Engineer: The site is a mostly helical patch where glutamates lie close to lysines and arginines, so a side chain attracted by one neighbor may be repelled by the next. How does an antibody Fv meet such a surface on this ribbon-helix-helix CopG domain-containing protein?

The target sequence is: MKTKSIRIPKDMMDAIELVEKEERIEESTARRKLIRIGFETYTGNLYKQGKITLREAARLLNLSQIETMNLFLDLGIKGNLDASDVLVSLDRFVTK

The starting design is: VH: EVKLDETGGGLVQPGRPMKLSCVASGFTFSDKRMNWVRQSPEKGLEWVAQIRGKPRKYETYYSDSVKGRFTISRDDSKSSVYLQMNNLRAEDMGIYYCTSHDDDDDYWGQGTLVTVSA VL: DVVMTQTPLSLPVSLGDQASISCRSSQSLDRGAGEIDLHWYLQKPGQSPKLLIYKVSNRESGVPDRFSGSGSGTDFTLKISRVEAEDLGVYFCSQSTYFPSTFGGGTKLEIK

Predicted complex (target, then binder):
């Protein structure tokens, strides 16, 4: 498969470089990591807006519902929380 | 067709310099990071040096074993990458490959032999 | 630098046998990016290394389906279901998650 050049703005290139150097990883790994963070944030915003459920977000992110809930709490996203979502998060803190 | 052609290897006395060249074709050279990787019976495959492309301001990196003695450079107008090796030692002996690696790319030249002998 | 350890160093086989080669990394290659940059190369005598499997399990174009890769974290395996004469040579794993990329010491696949 031939690679096509993707034009990336300078500020995004600088962000990729920051991640490369801070973590001592290859550029491609840094790019994928930043894209994943963006996807996590985007998916969290869909959940916050009520456009998707926690289960749907977990499927999109390829995470467990517990992992997804912890991710969203770490991001400060509390949108469509219900009792089961909170209990899953609390159970994680109690058992670990 | 992607092609990387290394030249400049041969026999050299310890402490003496040698310069390797690699000419690339078949891809957009100026954006690609380029490497030298060497292979010896004792240490196997070992990354030596990297030079980034124009978007990364041609930044260079070296393994600790060659830092201060080797200099990687490139000339995008000639689609070429170079390795200036100073103060060569017996442990630098091996086949030197010009390489470029990315998510979608894995390019290796045929290698050029560097023999360090008194 | 990340150390890649291969076993065995030499793997004598008969044609038609299954072969299995192990590669271990000194650090987890899973950085949460979804993909693991663990690759396998085959080097035939007189040739440069040639990419065989990329990102753990993906066969490079032209590589037969008798080659398969698997693994996660620090432990990775290359399997050849039925060894053919053209498969003989030295196999290397490599990682490109961390800078710099590093290579395993190689496994020579040879006829008994």
């Amino acid at each position: 498969m031939k690679t096509k050049s993707i034009r990336i703005p300078k500020d995004m290139m600088d962000a990729i470089e920051l991640v490369e150097k801070e973590e001592r990883i290859e550029e491609s790994t840094a790019r994928r990591k930043l894209i994943r963070i963006g996807f996590e944030t985007y998916t969290g915003n869909l959940y916050k807006q009520g456009k998707i459920t926690l289960r749907e977000a977990a499927r999109l992110l390829n995470l467990s519902q517990i992992e997804t809930m912890n991710l969203f709490l770490d991001l400060g996203i509390k949108g469509n929380l219900d009792a089961s979502d909170v209990l899953v998060s609390l159970d994680r803190f109690v058992t670990k | 067709e992607v092609k990387l052609d290394e030249t400049g290897g041969g026999l050299v006395q310890p402490g003496r310099p040698m310069k390797l060249s690699c000419v690339a074709s078949g891809f957009t050279f100026s954006d690609k990071r380029m490497n030298w990787v060497r292979q010896s019976p004792e240490k196997g495959l070992e990354w030596v040096a990297q030079i980034r492309g124009k978007p990364r301001k041609y930044e260079t990196y070296y393994s600790d074993s060659v830092k201060g003695r080797f200099t990687i450079s490139r000339d995008d107008s000639k689609s070429s990458v170079y390795l200036q090796m100073n103060n060569l030692r017996a442990e630098d002996m091996g086949i030197y490959y010009c390489t470029s690696h990315d998510d979608d790319d894995d390019y290796w030249g045929q290698g050029t032999l560097v023999t360090v002998s008194a | 630098d990340v150390v890649m350890t291969q076993t065995p160093l030499s793997l004598p086989v008969s044609l038609g046998d299954q072969a299995s080669i192990s590669c271990r990394s000194s650090q987890s290659l899973d950085r949460g990016a979804g993909e693991i940059d663990l690759h396998w190369y085959l080097q035939k005598p007189g040739q440069s290394p040639k990419l065989l499997i990329y990102k753990v399990s993906n066969r490079e174009s032209g590589v037969p389906d008798r080659f398969s890769g698997s693994g996660s974290g620090t432990d990775f395996t290359l399997k050849i279901s039925r060894v053919e004469a053209e498969d003989l040579g030295v196999y290397f794993c490599s990682q490109s998650t961390y800078f710099p990329s590093t290579f395993g010491g190689g496994t020579k696949l040879e006829i008994k």

Analyst: All structures and binding effects here are computed, not measured. H: and L: mark the antibody's heavy and light chains, each numbered sequentially, and residues without a prefix are the target's.

Engineer: What comes of valine in place of L:Arg31 in CDR-L1, together with histidine in place of L:Tyr98 in CDR-L3?

Analyst: The starting design has no reliable pose, so their original contacts are unknown. The pair is predicted to be advantageous and becomes the best design so far. L:Val31 makes a backbone hydrogen bond with Lys33, while L:His98 grazes Arg24, Ile25 and Glu26. Removing a positive charge near Lys33 may help, but neither mutation can be credited alone.

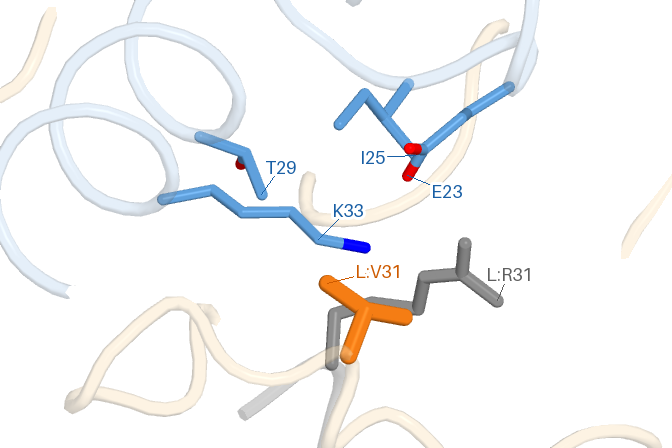
Valine in place of L:Arg31 near Ile25, Thr29 and Lys33, with the old side chain gray, the new one orange and target residues blue. Each close-up shows one of several predicted models, with close polar atoms joined by dashes; the text follows the consensus of the predictions, so the two can differ.

Engineer: And glutamine in place of H:Asp104, which only brushes Thr3 from CDR-H3?

Analyst: That is predicted to be tolerated, with no gain, so the aspartate stays. Glutamine finds no lasting contact, and there was probably little to lose.

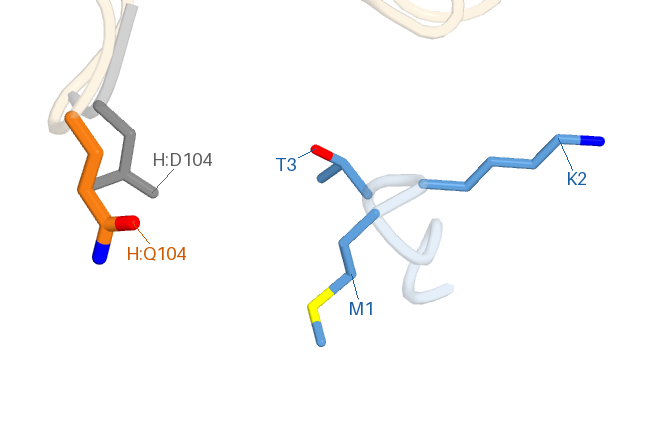
Glutamine in place of H:Asp104, with Met1, Lys2 and Thr3.

Engineer: L:Lys55 in CDR-L2 sits near Arg32, a like charge. What about serine in its place?

Analyst: The variant is predicted to be tolerated but no better, and is set aside. Serine has no steady partner, and L:Glu35 loses its salt bridge to Arg32, perhaps cancelling any relief from repulsion.

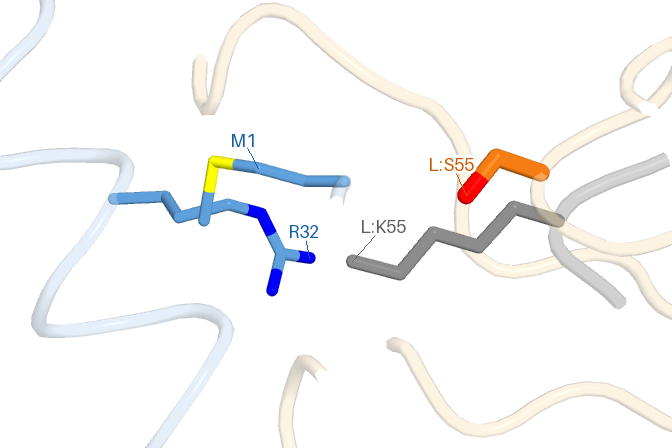
Serine in place of L:Lys55, with Met1 and Arg32.

Engineer: L:Thr97 in CDR-L3 hydrogen-bonds to Glu26, backbone to backbone. How does aspartate fare there?

Analyst: It is predicted to be advantageous and is carried forward. Aspartate keeps that bond, packs against and hydrogen-bonds to Thr29, and forms a salt bridge with Arg32. The short carboxylate seems to suit both neighbors. Elsewhere, L:Ser101 gains a backbone hydrogen bond with Glu26, and H:Arg33 now lies near Arg31.

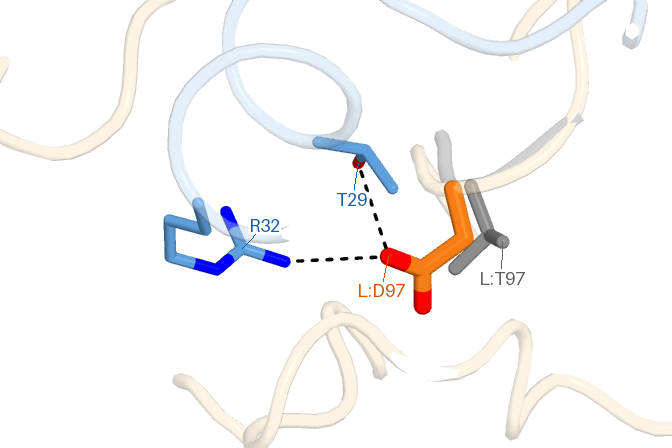
Aspartate in place of L:Thr97, with Thr29 and Arg32.

Engineer: Besides facing that like charge, H:Arg33 in CDR-H1 packs against Glu27 and forms a salt bridge with it. What does asparagine do in its place?

Analyst: This mutation is predicted to be advantageous, giving a new best design so far. Asparagine hydrogen-bonds to Glu27, while H:Arg56 gains packing against Glu27 and H:Tyr61 against Lys21. A neutral amide plausibly satisfies the glutamate without repelling Arg31.

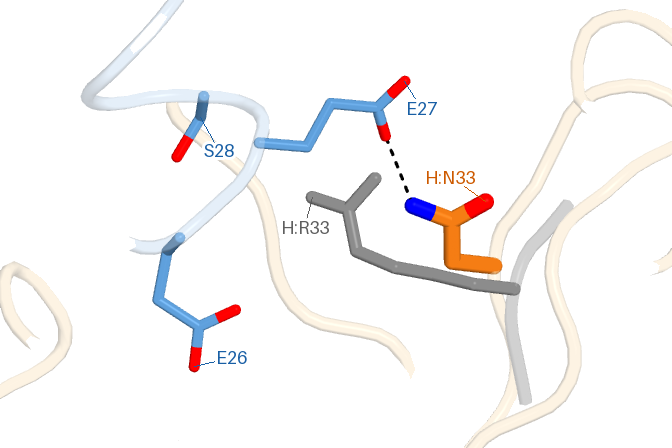
Asparagine in place of H:Arg33, with Glu26, Glu27 and Ser28.

Engineer: Consider tyrosine in place of H:Asp105 in CDR-H3, plus threonine in place of L:Asp97. The former packs against and hydrogen-bonds to Thr3, and the latter holds Glu26, Thr29 and Arg32.

Analyst: Together they are predicted to be tolerated, and neither is kept. Tyrosine loses Thr3, and threonine makes backbone hydrogen bonds with Glu26 and Thr29 but has no salt bridge. New contacts, including H:His101 with Glu26 and H:Asp103 with Arg31, may compensate, so the bridge from L:Asp97 appears dispensable in this combination.

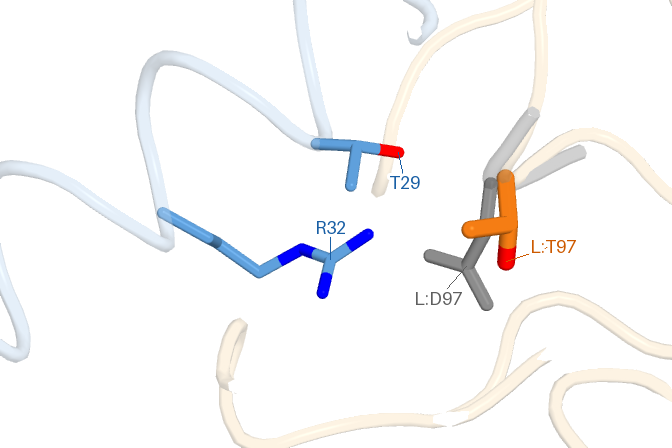
Threonine in place of L:Asp97, with Thr29 and Arg32.

Engineer: L:Asp37 in CDR-L1 hydrogen-bonds to Thr29 and pairs with Arg32. What if alanine takes its place?

Analyst: Alanine is predicted to be advantageous and is retained. It hardly reaches Arg32, L:Glu35 trades its salt bridge with Arg32 for a backbone hydrogen bond, and H:Tyr61 leaves Lys21. These contacts do not explain the gain. One possibility is that L:Asp37 and L:Asp97 were crowding negative charge around the same partners.

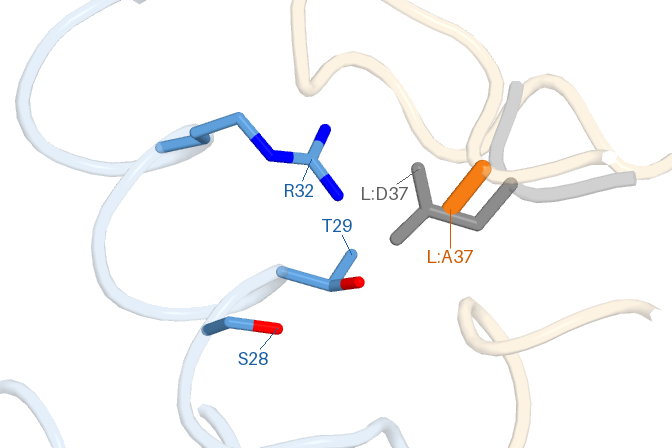
Alanine in place of L:Asp37, with Ser28, Thr29 and Arg32.

Engineer: What of asparagine in place of H:Tyr107, a CDR-H3 residue hydrogen-bonded to Thr3?

Analyst: The change is predicted to be tolerated, leaving the best design so far as it is. The bond disappears and H:Asp102 gains a salt bridge to Arg31, so either that compensates or Thr3 contributes little.

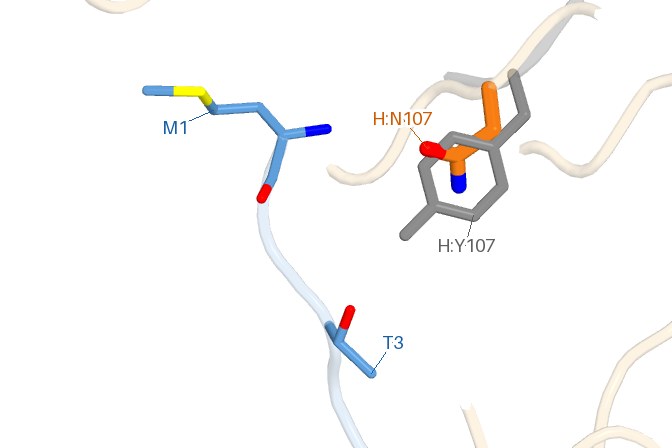
Asparagine in place of H:Tyr107, with Met1 and Thr3.

Engineer: L:Ala33 in CDR-L1 rests against Arg32 and Lys33. Suppose glutamine replaces it.

Analyst: That is predicted to be damaging, so alanine remains. Glutamine merely skims Arg36, and L:Phe99 loses its packing against Glu26. A small side chain probably lets the loop lie close to the helix.

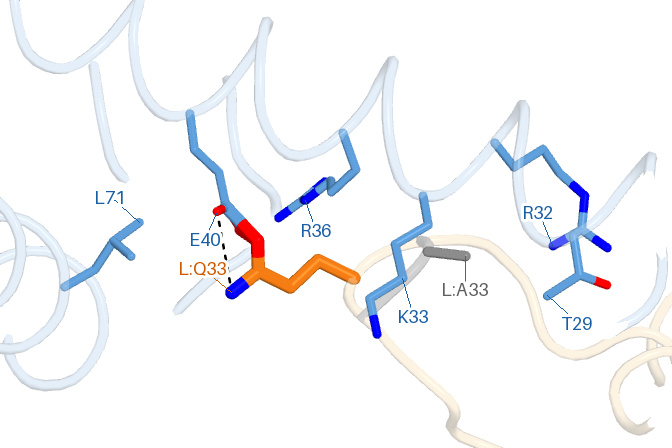
Glutamine in place of L:Ala33, with Thr29, Arg32, Lys33 and Arg36.

Engineer: And tyrosine in place of L:Phe99? That CDR-L3 residue packs against Arg24, Ile25 and Glu26 and makes backbone hydrogen bonds with Arg24.

Analyst: Tyrosine is predicted to be tolerated, without benefit, and is not adopted. It keeps all those contacts, which suggests the ring and backbone do the work. H:Arg52 gains packing against Glu27, while H:Arg56 loses it against Glu17.

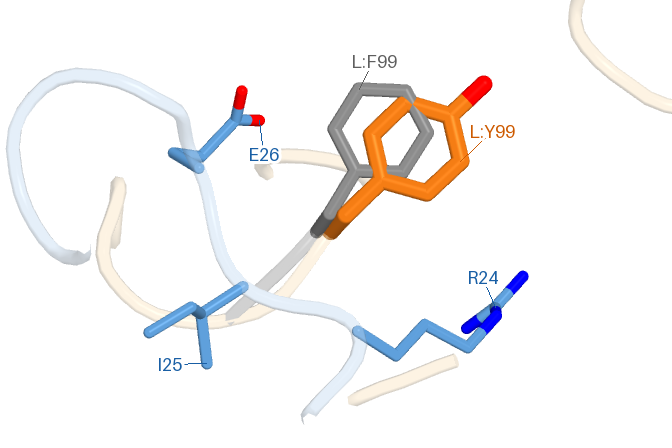
Tyrosine in place of L:Phe99, with Arg24, Ile25 and Glu26.

Engineer: What about serine in place of both H:Arg52, which forms a salt bridge from CDR-H2 to Glu20, and H:Tyr107, with its bond to Thr3?

Analyst: The combination is predicted to be damaging and is dropped. Neither serine holds a target contact. Since asparagine at H:107 gave up Thr3 without harm, the lost Glu20 bridge is the likelier cause, though this variant does not isolate it.

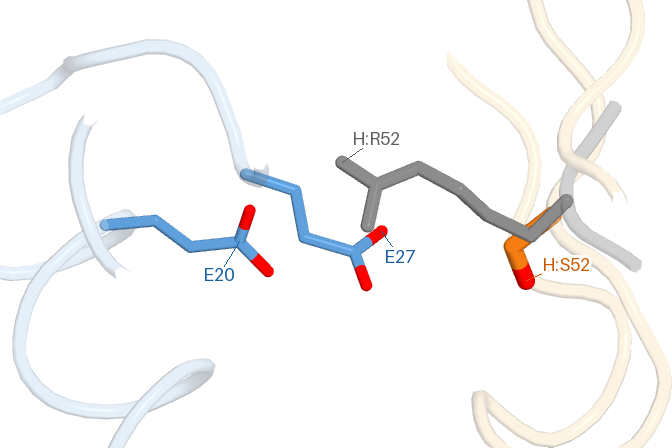
Serine in place of H:Arg52, with Glu20 and Glu27.

Engineer: L:Gly32 in CDR-L1 just grazes Lys33 and Arg36. How does histidine do in its place?

Analyst: It is predicted to be tolerated, but glycine stays. Histidine hydrogen-bonds to Glu40, H:Tyr61 returns to Lys21, and L:Ala33 gains a backbone hydrogen bond with Arg32. Why these additions bring no gain is unclear.

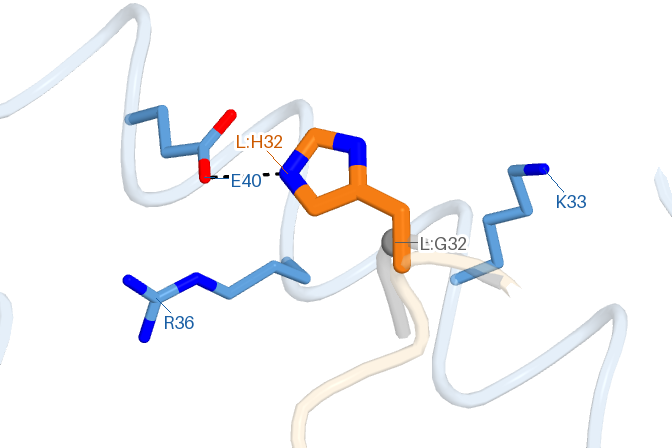
Histidine in place of L:Gly32, with Lys33, Arg36 and Glu40.

Engineer: What happens with lysine in place of H:Arg52, the partner of Glu20?

Analyst: This variant is predicted to be advantageous and becomes the best design so far. Lysine forms salt bridges with both Glu20 and Glu27, perhaps because its compact charged tip fits between them. Bridges also appear from H:Asp31 to Arg7, H:Arg56 to Glu17 and H:Asp103 to Arg31.

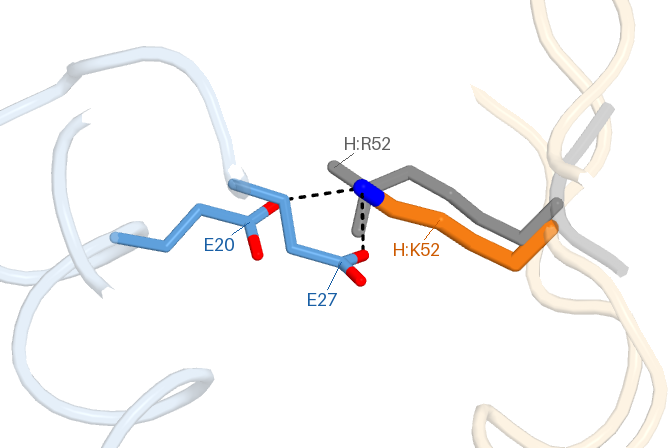
Lysine in place of H:Arg52, with Glu20 and Glu27.

Engineer: And tryptophan in place of L:Gly34, which scarcely meets Arg36 from CDR-L1?

Analyst: The bulk is predicted to be tolerated, with no improvement, and is not kept. The ring lies against Arg36 and Phe39, and L:Ala33 adds contacts with Thr29 and Arg32. Losing glycine's flexibility might offset the extra packing.

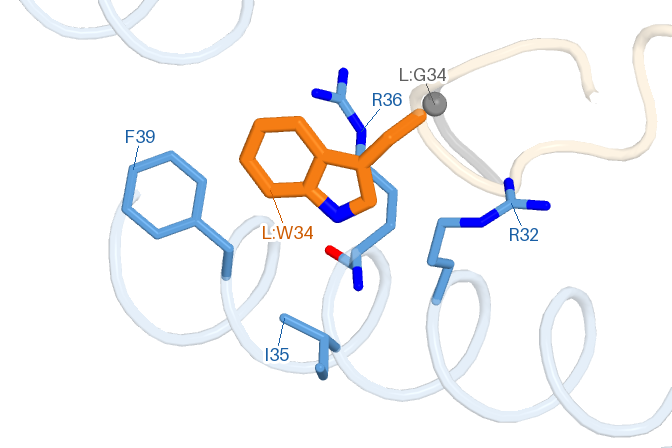
Tryptophan in place of L:Gly34, with Arg32, Arg36 and Phe39.

Engineer: H:Asp31 in CDR-H1 has that salt bridge to Arg7. What about glutamate in its place?

Analyst: Glutamate is predicted to be tolerated, and aspartate stays. The longer side chain only brushes Arg7, so this bridge probably adds little.

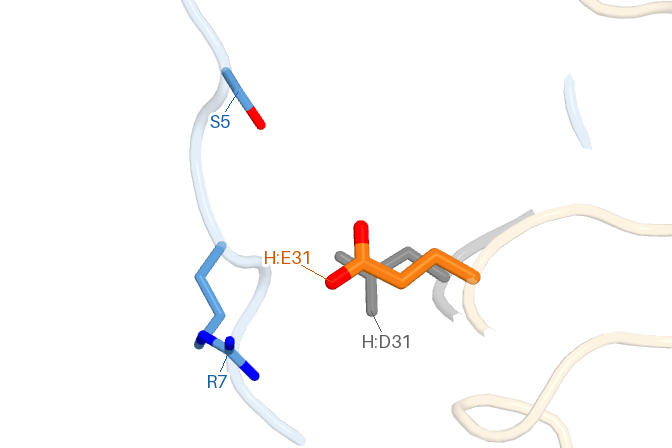
Glutamate in place of H:Asp31, with Ser5 and Arg7.

Engineer: Which design is best overall?

Analyst: The one carrying L:Val31, L:Ala37, L:Asp97, L:His98, H:Asn33 and H:Lys52. It is predicted to be far better than the start, with a confidently modelled interface.

Its sequence is: VH: EVKLDETGGGLVQPGRPMKLSCVASGFTFSDKNMNWVRQSPEKGLEWVAQIKGKPRKYETYYSDSVKGRFTISRDDSKSSVYLQMNNLRAEDMGIYYCTSHDDDDDYWGQGTLVTVSA VL: DVVMTQTPLSLPVSLGDQASISCRSSQSLDVGAGEIALHWYLQKPGQSPKLLIYKVSNRESGVPDRFSGSGSGTDFTLKISRVEAEDLGVYFCSQSDHFPSTFGGGTKLEIK

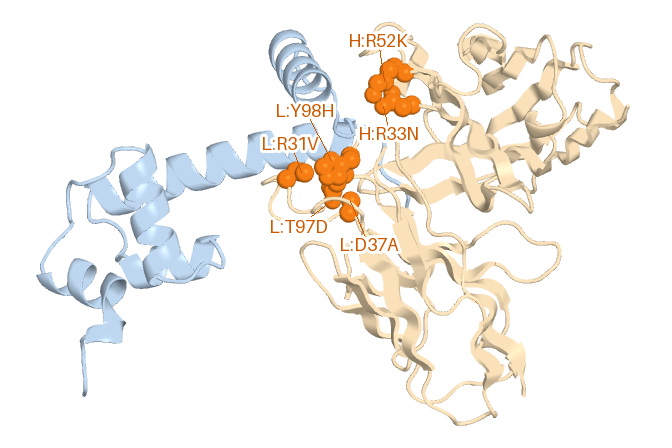
The final complex, with the target pale blue, the binder pale orange and side chains that differ from the start as orange spheres.

Engineer: So what does this target want from a binder?

Analyst: The predictions favor charges matched to small neighborhoods. Glu17, Glu20 and Glu27 take positive side chains from H:Lys52 and H:Arg56, while neutral H:Asn33 serves Glu27 close to Arg31. Carboxylates at H:103 and L:97 meet Arg31 and Arg32 between them. CDR-L3 holds the Arg24 to Glu26 loop through backbone hydrogen bonds and an aromatic ring at L:99, and small L:Ala33 lies against the helix.

The predictions argue against arginine at H:33, aspartate at L:37 alongside L:Asp97, glutamine at L:33 and probably removing the positive charge at H:52. Contacts with Thr3 and Arg7 appear expendable, and reaching out to Phe39 or Glu40 brings no predicted gain.